Client: How does the starting nanobody sit on its target, a bacterial peptidase A2 domain-containing protein?

Target: MGTFFQTIEIAASLSGPFEAIEVLVDTGASYTWIPSPALSRLDTVPLFREQFILADGSIIEREATQIVVRLKDRSLFTICIYGDEGSMPLLGAVTLEEFGLGVDPINKRLIRVPLYLV

Starting binder: QVQLQESGGGLVQAGGSLRLSCAASGTISSSNSPGWYRQAPGKEREFVATIFSNGITYYADSVKGRFTISRDNAKNTVYLQMNSLKPEDTAVYYCAVRTVRGNVIKYWGQGTQVTVSS

Predicted complex (target, then binder):
């Protein structure tokens, strides 16, 4: 269960404007998911569609874009899935890896992790 | 399977209040979130409110400030307190359970009618 909530800031561009949002940190999710109304407020534009295979084998399709996430004094672009209205905002594993962050499940916080060069 | 049963709908004058309840036949796990949706005659079903396991709530803009979602996990029950009701709130209200990961409605309730007279 290593999940907890984290405030991040999101924007459509590096220059903002930024909006704060509380997200569930969930390394079981690959991509970051943000509800469509929040993305619409930022004027993001869908760039592609992505298919997801659910545990029961069914397939769903969602629009995807890139957003800027500001977290731990960095601002980076990351892939973001348009979630349905009322869905939980999720901070996914791809975004964490892009930020060089891992999860401390005991203290329920994000921590810097060394990157391997092999 | 989880069954959802709504109650508390009815006829009310504009400006009045109603409290809807949604009883679940089993535990709604933390990987799912309950919520409320509504469908007015001739319109598409729309999101109203959701509540997550940490107590964070989201509301559609049209109901923000007037409606409050809450839950009692011990009773497997979700509530919607509707205040300052308007004729445009007239709809069938559905309880639903959405997966947090995958963003899919897993279960729908049967619906309860809310009618707001002018």
């Amino acid at each position: 269960m290593g999940t907890f909530f984290q405030t991040i800031e999101i924007a459509a561009s590096l220059s903002g404007p930024f909006e704060a949002i509380e997200v569930l940190v969930d390394t079981g999710a690959s991509y970051t998911w943000i509800p469509s109304p929040a993305l619409s407020r930022l004027d993001t534009v869908p760039l592609f569609r992505e298919q997801f295979i659910l545990a029961d084998g069914s397939i769903i399709e969602r629009e995807a874009t890139q957003i800027v996430v500001r977290l731990k004094d960095r601002s980076l672009f990351t892939i973001c899935i348009y979630g349905d209205e009322g869905s939980m905002p999720l901070l996914g594993a791809v975004t964490l890896e892009e930020f060089g962050l891992g999860v401390d499940p005991i203290n329920k916080r994000l921590i810097r992790v060394p990157l391997y060069l092999v | 399977q989880v069954q959802l049963q709504e109650s508390g709908g009815g006829l009310v004058q504009a400006g009045g209040s109603l409290r809807l309840s949604c009883a679940a036949s089993g535990t709604i796990s933390s990987s799912n979130s309950p919520g409320w949706y509504r469908q007015a005659p001739g319109k598409e079903r729309e999101f109203v409110a959701t509540i997550f396991s940490n107590g964070i709530t989201y509301y559609a803009d049209s109901v923000k400030g007037r409606f409050t979602i809450s839950r009692d996990n011990a009773k497997n029950t979700v509530y919607l307190q509707m205040n300052s009701l308007k004729p445009e709130d007239t709809a069938v209200y559905y309880c639903a359970v959405r997966t947090v990961r995958g963003n899919v409605i897993k279960y729908w309730g049967q619906g309860t009618q809310v009618t707001v007279s002018s």

Consultant: Every structure and outcome here is a computational prediction, not an assay result. Numbering is sequential along each chain, with no antibody scheme. The binder's framework Phe47 and CDR2 residues Thr50 and Phe52 cover the target's Glu85–Met88 loop, while Asn54 and Ile56 meet its strands. In CDR3, Arg98 and Arg101 form salt bridges with target Asp84 and Asp26, respectively.

Client: Call the best design so far the reference. Were the binder to carry N54D in the first round, how would it fare?

Consultant: Likely worse. Binder Asn54 rests against target Phe5, and the aspartate variant finds no reliable placement. Its negative charge may be unwelcome near target Glu22.

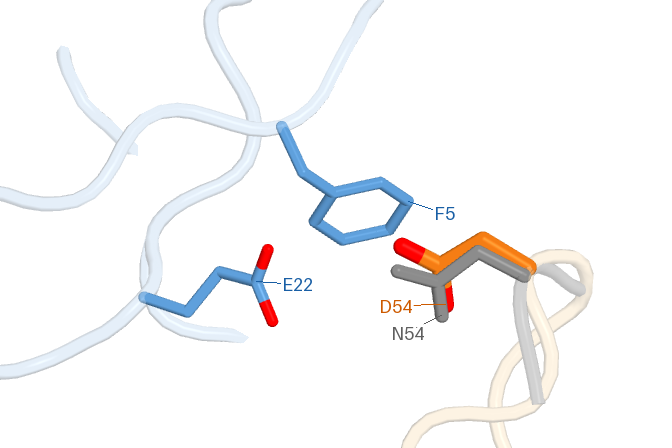
N54D overlaid on the earlier pose near target Phe5 and Glu22, with the old side chain gray, the new orange and target residues blue. Each close-up shows one of several predicted models, with close polar atoms joined by dashes; only those that persist from model to model count as bonds in the text.

Client: Would F52L hurt the binder's grip?

Consultant: Yes, binding is predicted to weaken. Binder Phe52 lies against target Ser87 and Met88; with leucine, the docking is uncertain. The flat ring may cover this loop better than a branched chain.

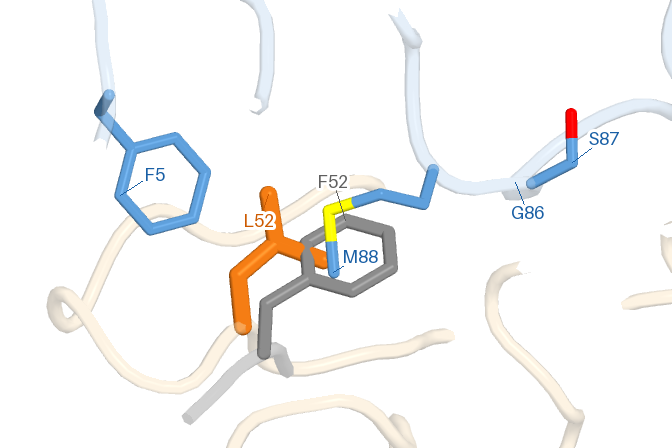
F52L beside target Phe5 and Gly86–Met88.

Client: Is F52N predicted to be the better binder?

Consultant: No, predicted worse, with no dependable pose. A small polar amide is probably a poor substitute for the ring against greasy target Met88.

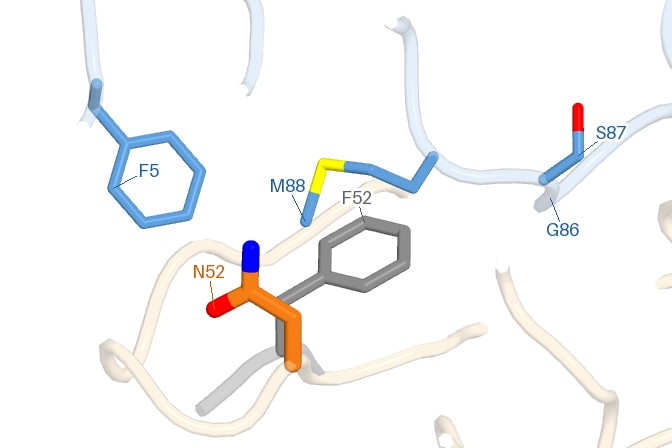
F52N overlaid on the earlier pose beside target Phe5 and Gly86–Met88.

Client: How would I56P fare?

Consultant: Likely worse than the reference. Binder Ile56 leans on target Glu22, while the variant has no clear placement. Proline restricts the backbone and may distort CDR2.

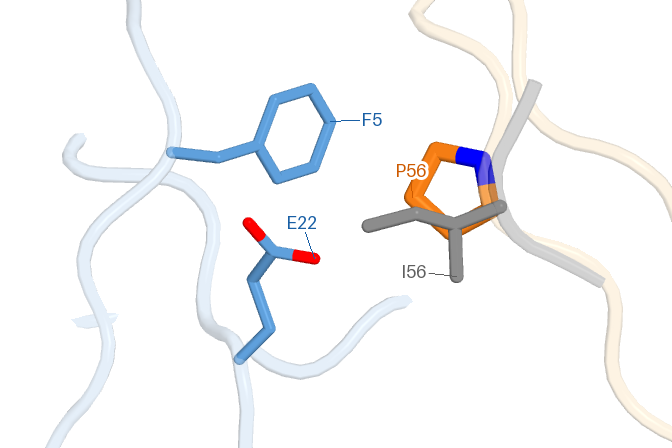
I56P overlaid on the earlier pose near target Phe5 and Glu22.

Client: Would T50H loosen the hold?

Consultant: Yes, weaker binding is expected. Binder Thr50 sits against target Gly86, and histidine leaves the pose unresolved, perhaps because its ring needs too much room.

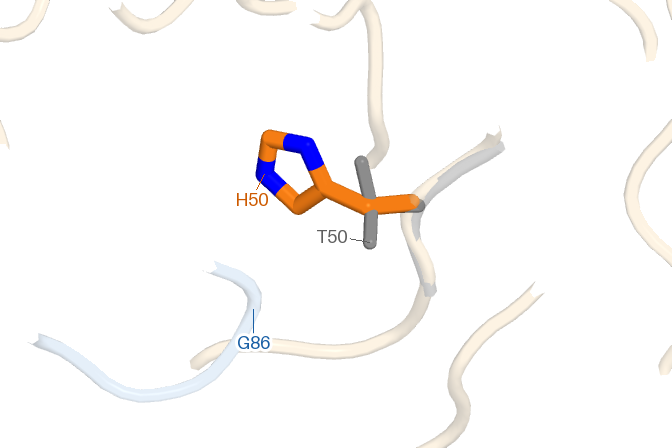
T50H overlaid on the earlier pose at target Gly86.

Client: Is I56R predicted to bind better?

Consultant: Yes, predicted better, and it becomes the reference. Where isoleucine pressed on target Glu22, binder Arg56 only grazes it. Opposite charges may help, though that faint contact alone doesn't explain the gain.

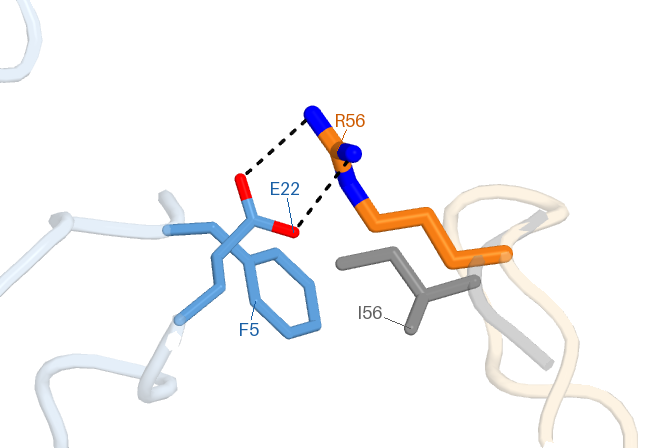
I56R near target Phe5 and Glu22.

Client: Were this reference to carry F52L, how would it do?

Consultant: Likely far worse. The binder's ring now spans target Ser87, Met88 and Pro89, and leucine again yields no trustworthy pose, plausibly because it covers less surface.

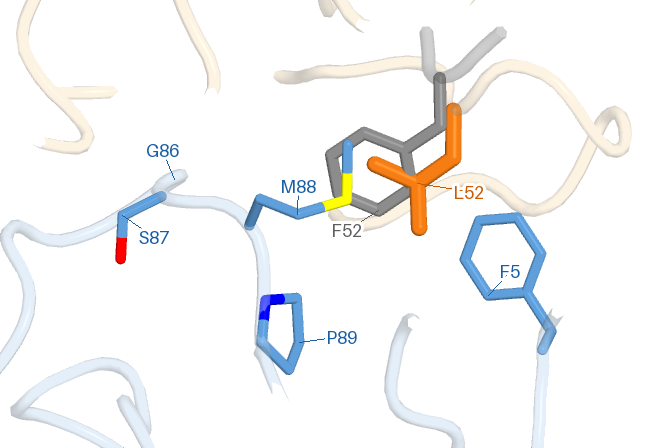
F52L beside target Phe5 and Gly86–Pro89.

Client: Would S30I, in CDR1, hurt the grip?

Consultant: No, predicted binding holds about steady, and the swap isn't kept. Neither side chain consistently reaches the target. Among offsetting changes elsewhere, binder Gly102 gains a backbone hydrogen bond with target Met88, while binder Val100 loses its packing there.

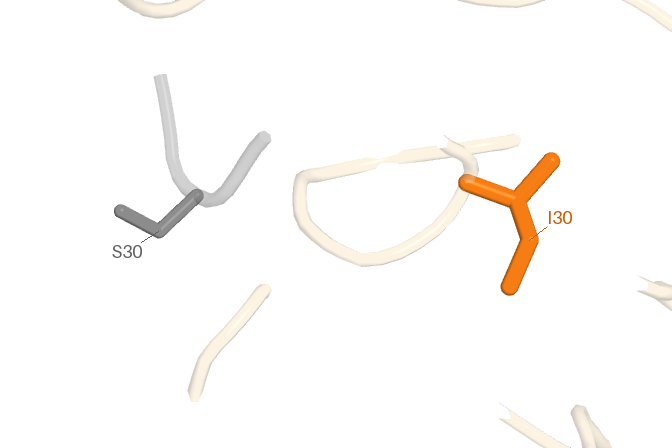
S30I, with the old binder overlaid on the new pose and no target residue close enough to draw.

Client: Is Y58L, in CDR2, predicted to be an improvement?

Consultant: No, predicted far worse. Binder Tyr58 rests on target Gly86, and the leucine variant cannot be placed reliably. Its branched shape may fit poorly against that backbone.

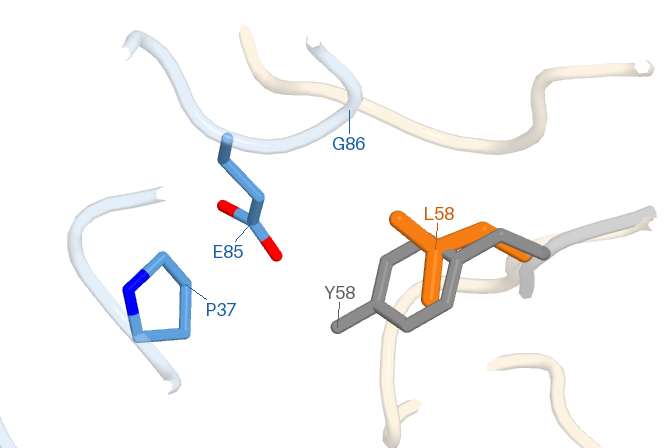
Y58L near target Pro37, Glu85 and Gly86.

Client: How would N103G, in CDR3, compare?

Consultant: Likely far better, and it joins I56R in the reference. Binder Asn103 touched target Trp33 and Ser87 and made hydrogen bonds with target Arg62 and Ser87. Glycine merely brushes target Asp84 and Ser87. Lost contacts don't explain a gain; perhaps glycine lets the loop adopt a less strained turn.

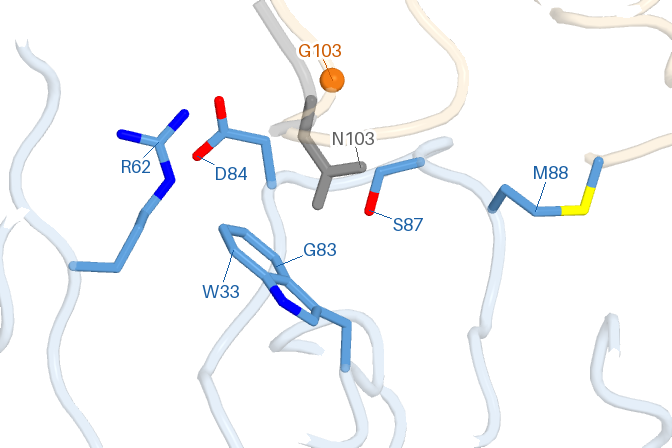
N103G among target Trp33, Arg62, Asp84 and Ser87.

Client: Would F52I weaken the hold?

Consultant: Yes, a large loss is predicted. The binder's ring covered target Ser87 through Pro89, and isoleucine gives no convincing pose. Hydrophobicity alone seems insufficient.

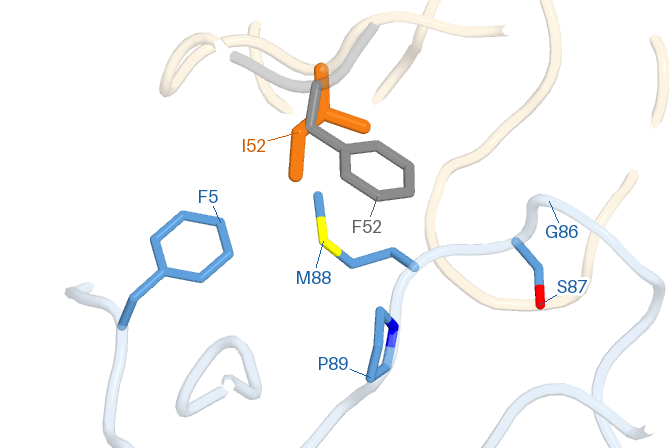
F52I overlaid on the earlier pose beside target Phe5 and Gly86–Pro89.

Client: Is R98N predicted to be the better binder?

Consultant: No, predicted worse. Binder Arg98 hydrogen-bonds to the backbone of target Glu85 and Gly86 and lies against Ser87. Asparagine, probably too short for that job, just skims target Ser87 and Met88. The pose shifts: binder Ser33 gains hydrogen bonds to that loop, but binder Tyr58 and Val100 lose their packing.

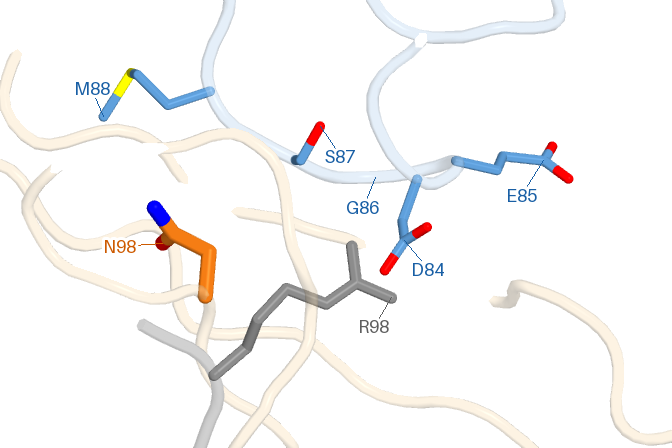
R98N along target Asp84–Met88.

Client: Were the binder to carry S33I, in CDR1, how would it fare?

Consultant: Likely on par with the reference, which stays. Serine hardly reached target Met88, whereas isoleucine settles against it, and binder Asn54 gains a hydrogen bond to target Glu22. The added contact brings no evident benefit.

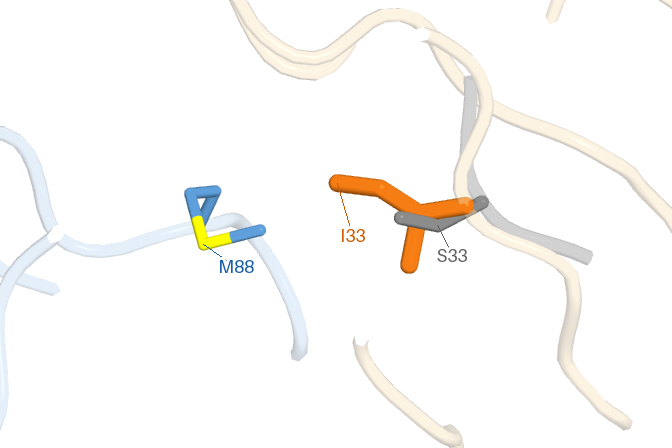
S33I beside target Met88.

Client: Would V100T, in CDR3, hurt the grip?

Consultant: Yes, predicted binding falls sharply. Both side chains sit against target Met88, so the contacts don't explain it. Threonine replaces a methyl with a hydroxyl, which may be costly to bury against methionine.

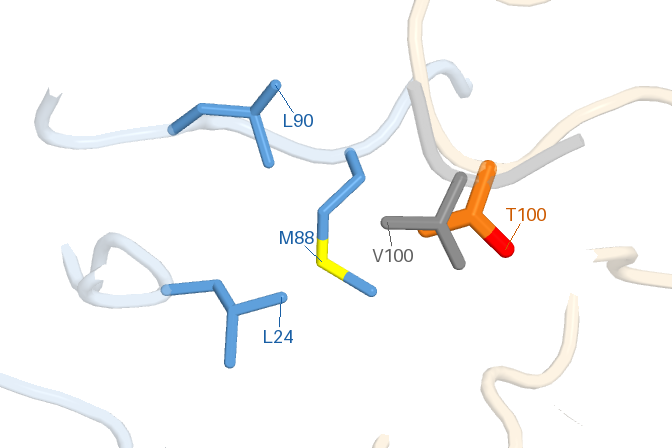
V100T near target Leu24, Met88 and Leu90.

Client: Is I105V, also in CDR3, predicted to bind better?

Consultant: Yes, predicted better, and it is carried forward. Neither residue holds a steady target contact, so the effect is probably indirect. Binder Val100 gains a backbone hydrogen bond with target Met88, and binder Arg56 and Arg101 now meet target Phe5 and Leu90, respectively. Meanwhile, binder Phe52 leaves target Ser87 and Pro89, and binder Asn54 leaves target Phe5.

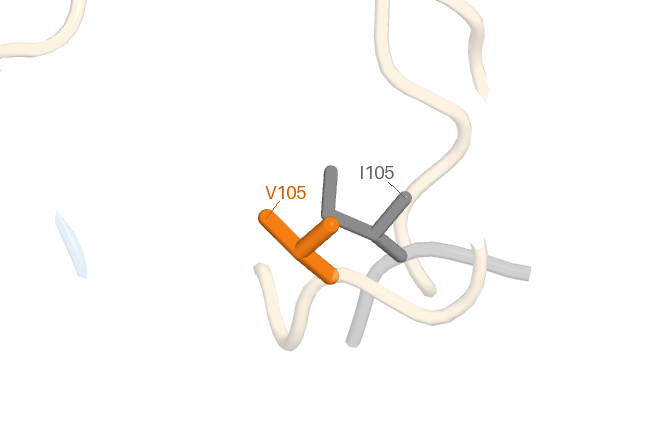
I105V, with no target residue close enough to draw.

Client: How would Y58S fare?

Consultant: Likely on par, so the reference keeps tyrosine. Binder Tyr58 lies across target Glu85 and Gly86, while serine scarcely reaches Gly86. The ring seems dispensable here, suggesting that leucine's trouble was its shape, though that swap was made in an earlier design.

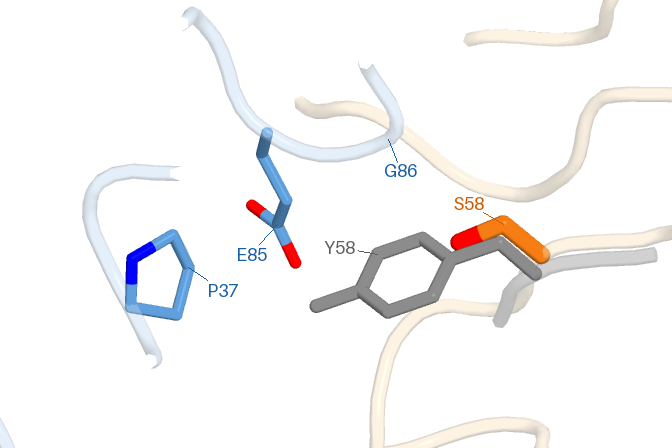
Y58S near target Pro37, Glu85 and Gly86.

Client: Would F52L hurt the grip in this round?

Consultant: Yes, binding is predicted to be far weaker. Leucine touches target Met88, as phenylalanine did. Binder Gly102 loses its backbone hydrogen bond with target Asp84, although binder Arg98 gains one to target Glu85 and binder Val104 meets target Leu54. That trade doesn't clearly explain the drop; the ring may help seat the neighboring loops.

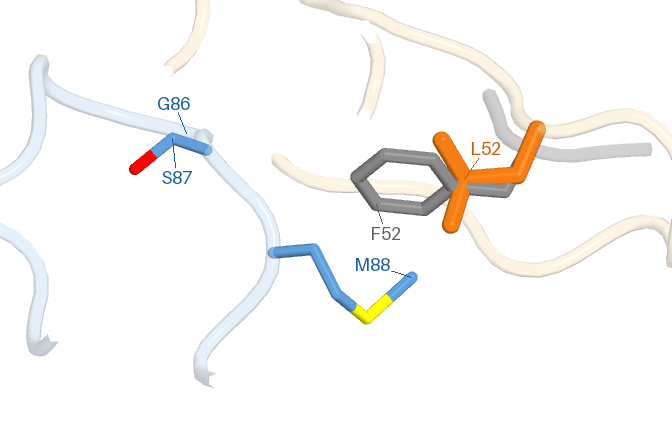
F52L beside target Gly86, Ser87 and Met88.

Client: Which design comes out best overall?

Consultant: I56R+N103G+I105V, predicted to bind far better than the start, with a confidently modelled interface.

Its sequence: QVQLQESGGGLVQAGGSLRLSCAASGTISSSNSPGWYRQAPGKEREFVATIFSNGRTYYADSVKGRFTISRDNAKNTVYLQMNSLKPEDTAVYYCAVRTVRGGVVKYWGQGTQVTVSS

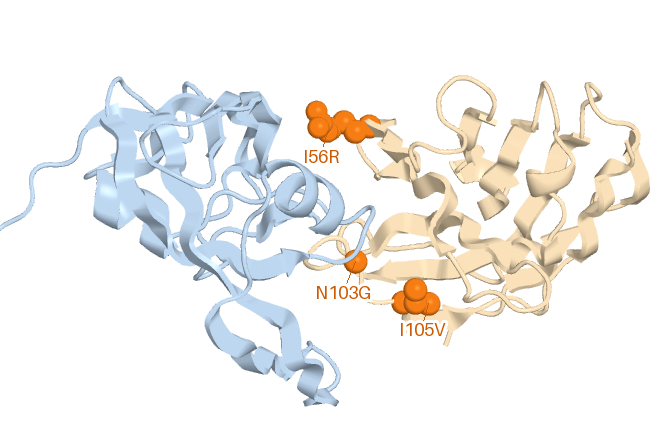
The final complex, with the target pale blue, the binder pale orange and the side chains changed by I56R+N103G+I105V as orange spheres.

Client: What does this target want from a binder?

Consultant: The predictions favor a close fit around its Asp84–Met88 loop. Against target Met88, they favor aromatic Phe52 and nonpolar Val100 on the binder. Binder Phe47, compact Thr50 and Tyr58 cover target Gly86, though serine is tolerated at 58. The binder's long Arg98 side chain and its Val100 and Gly102 backbones hydrogen-bond to the loop's backbone. Around that core, binder Arg56 and Arg101 form salt bridges with target Glu22 and Asp26.

In CDR3, the predictions favor glycine at 103 and valine at 105, probably for loop shape. They disfavor leucine, isoleucine or asparagine at binder position 52, histidine at 50, aspartate at 54, proline at 56, leucine at 58, asparagine at 98 and threonine at 100.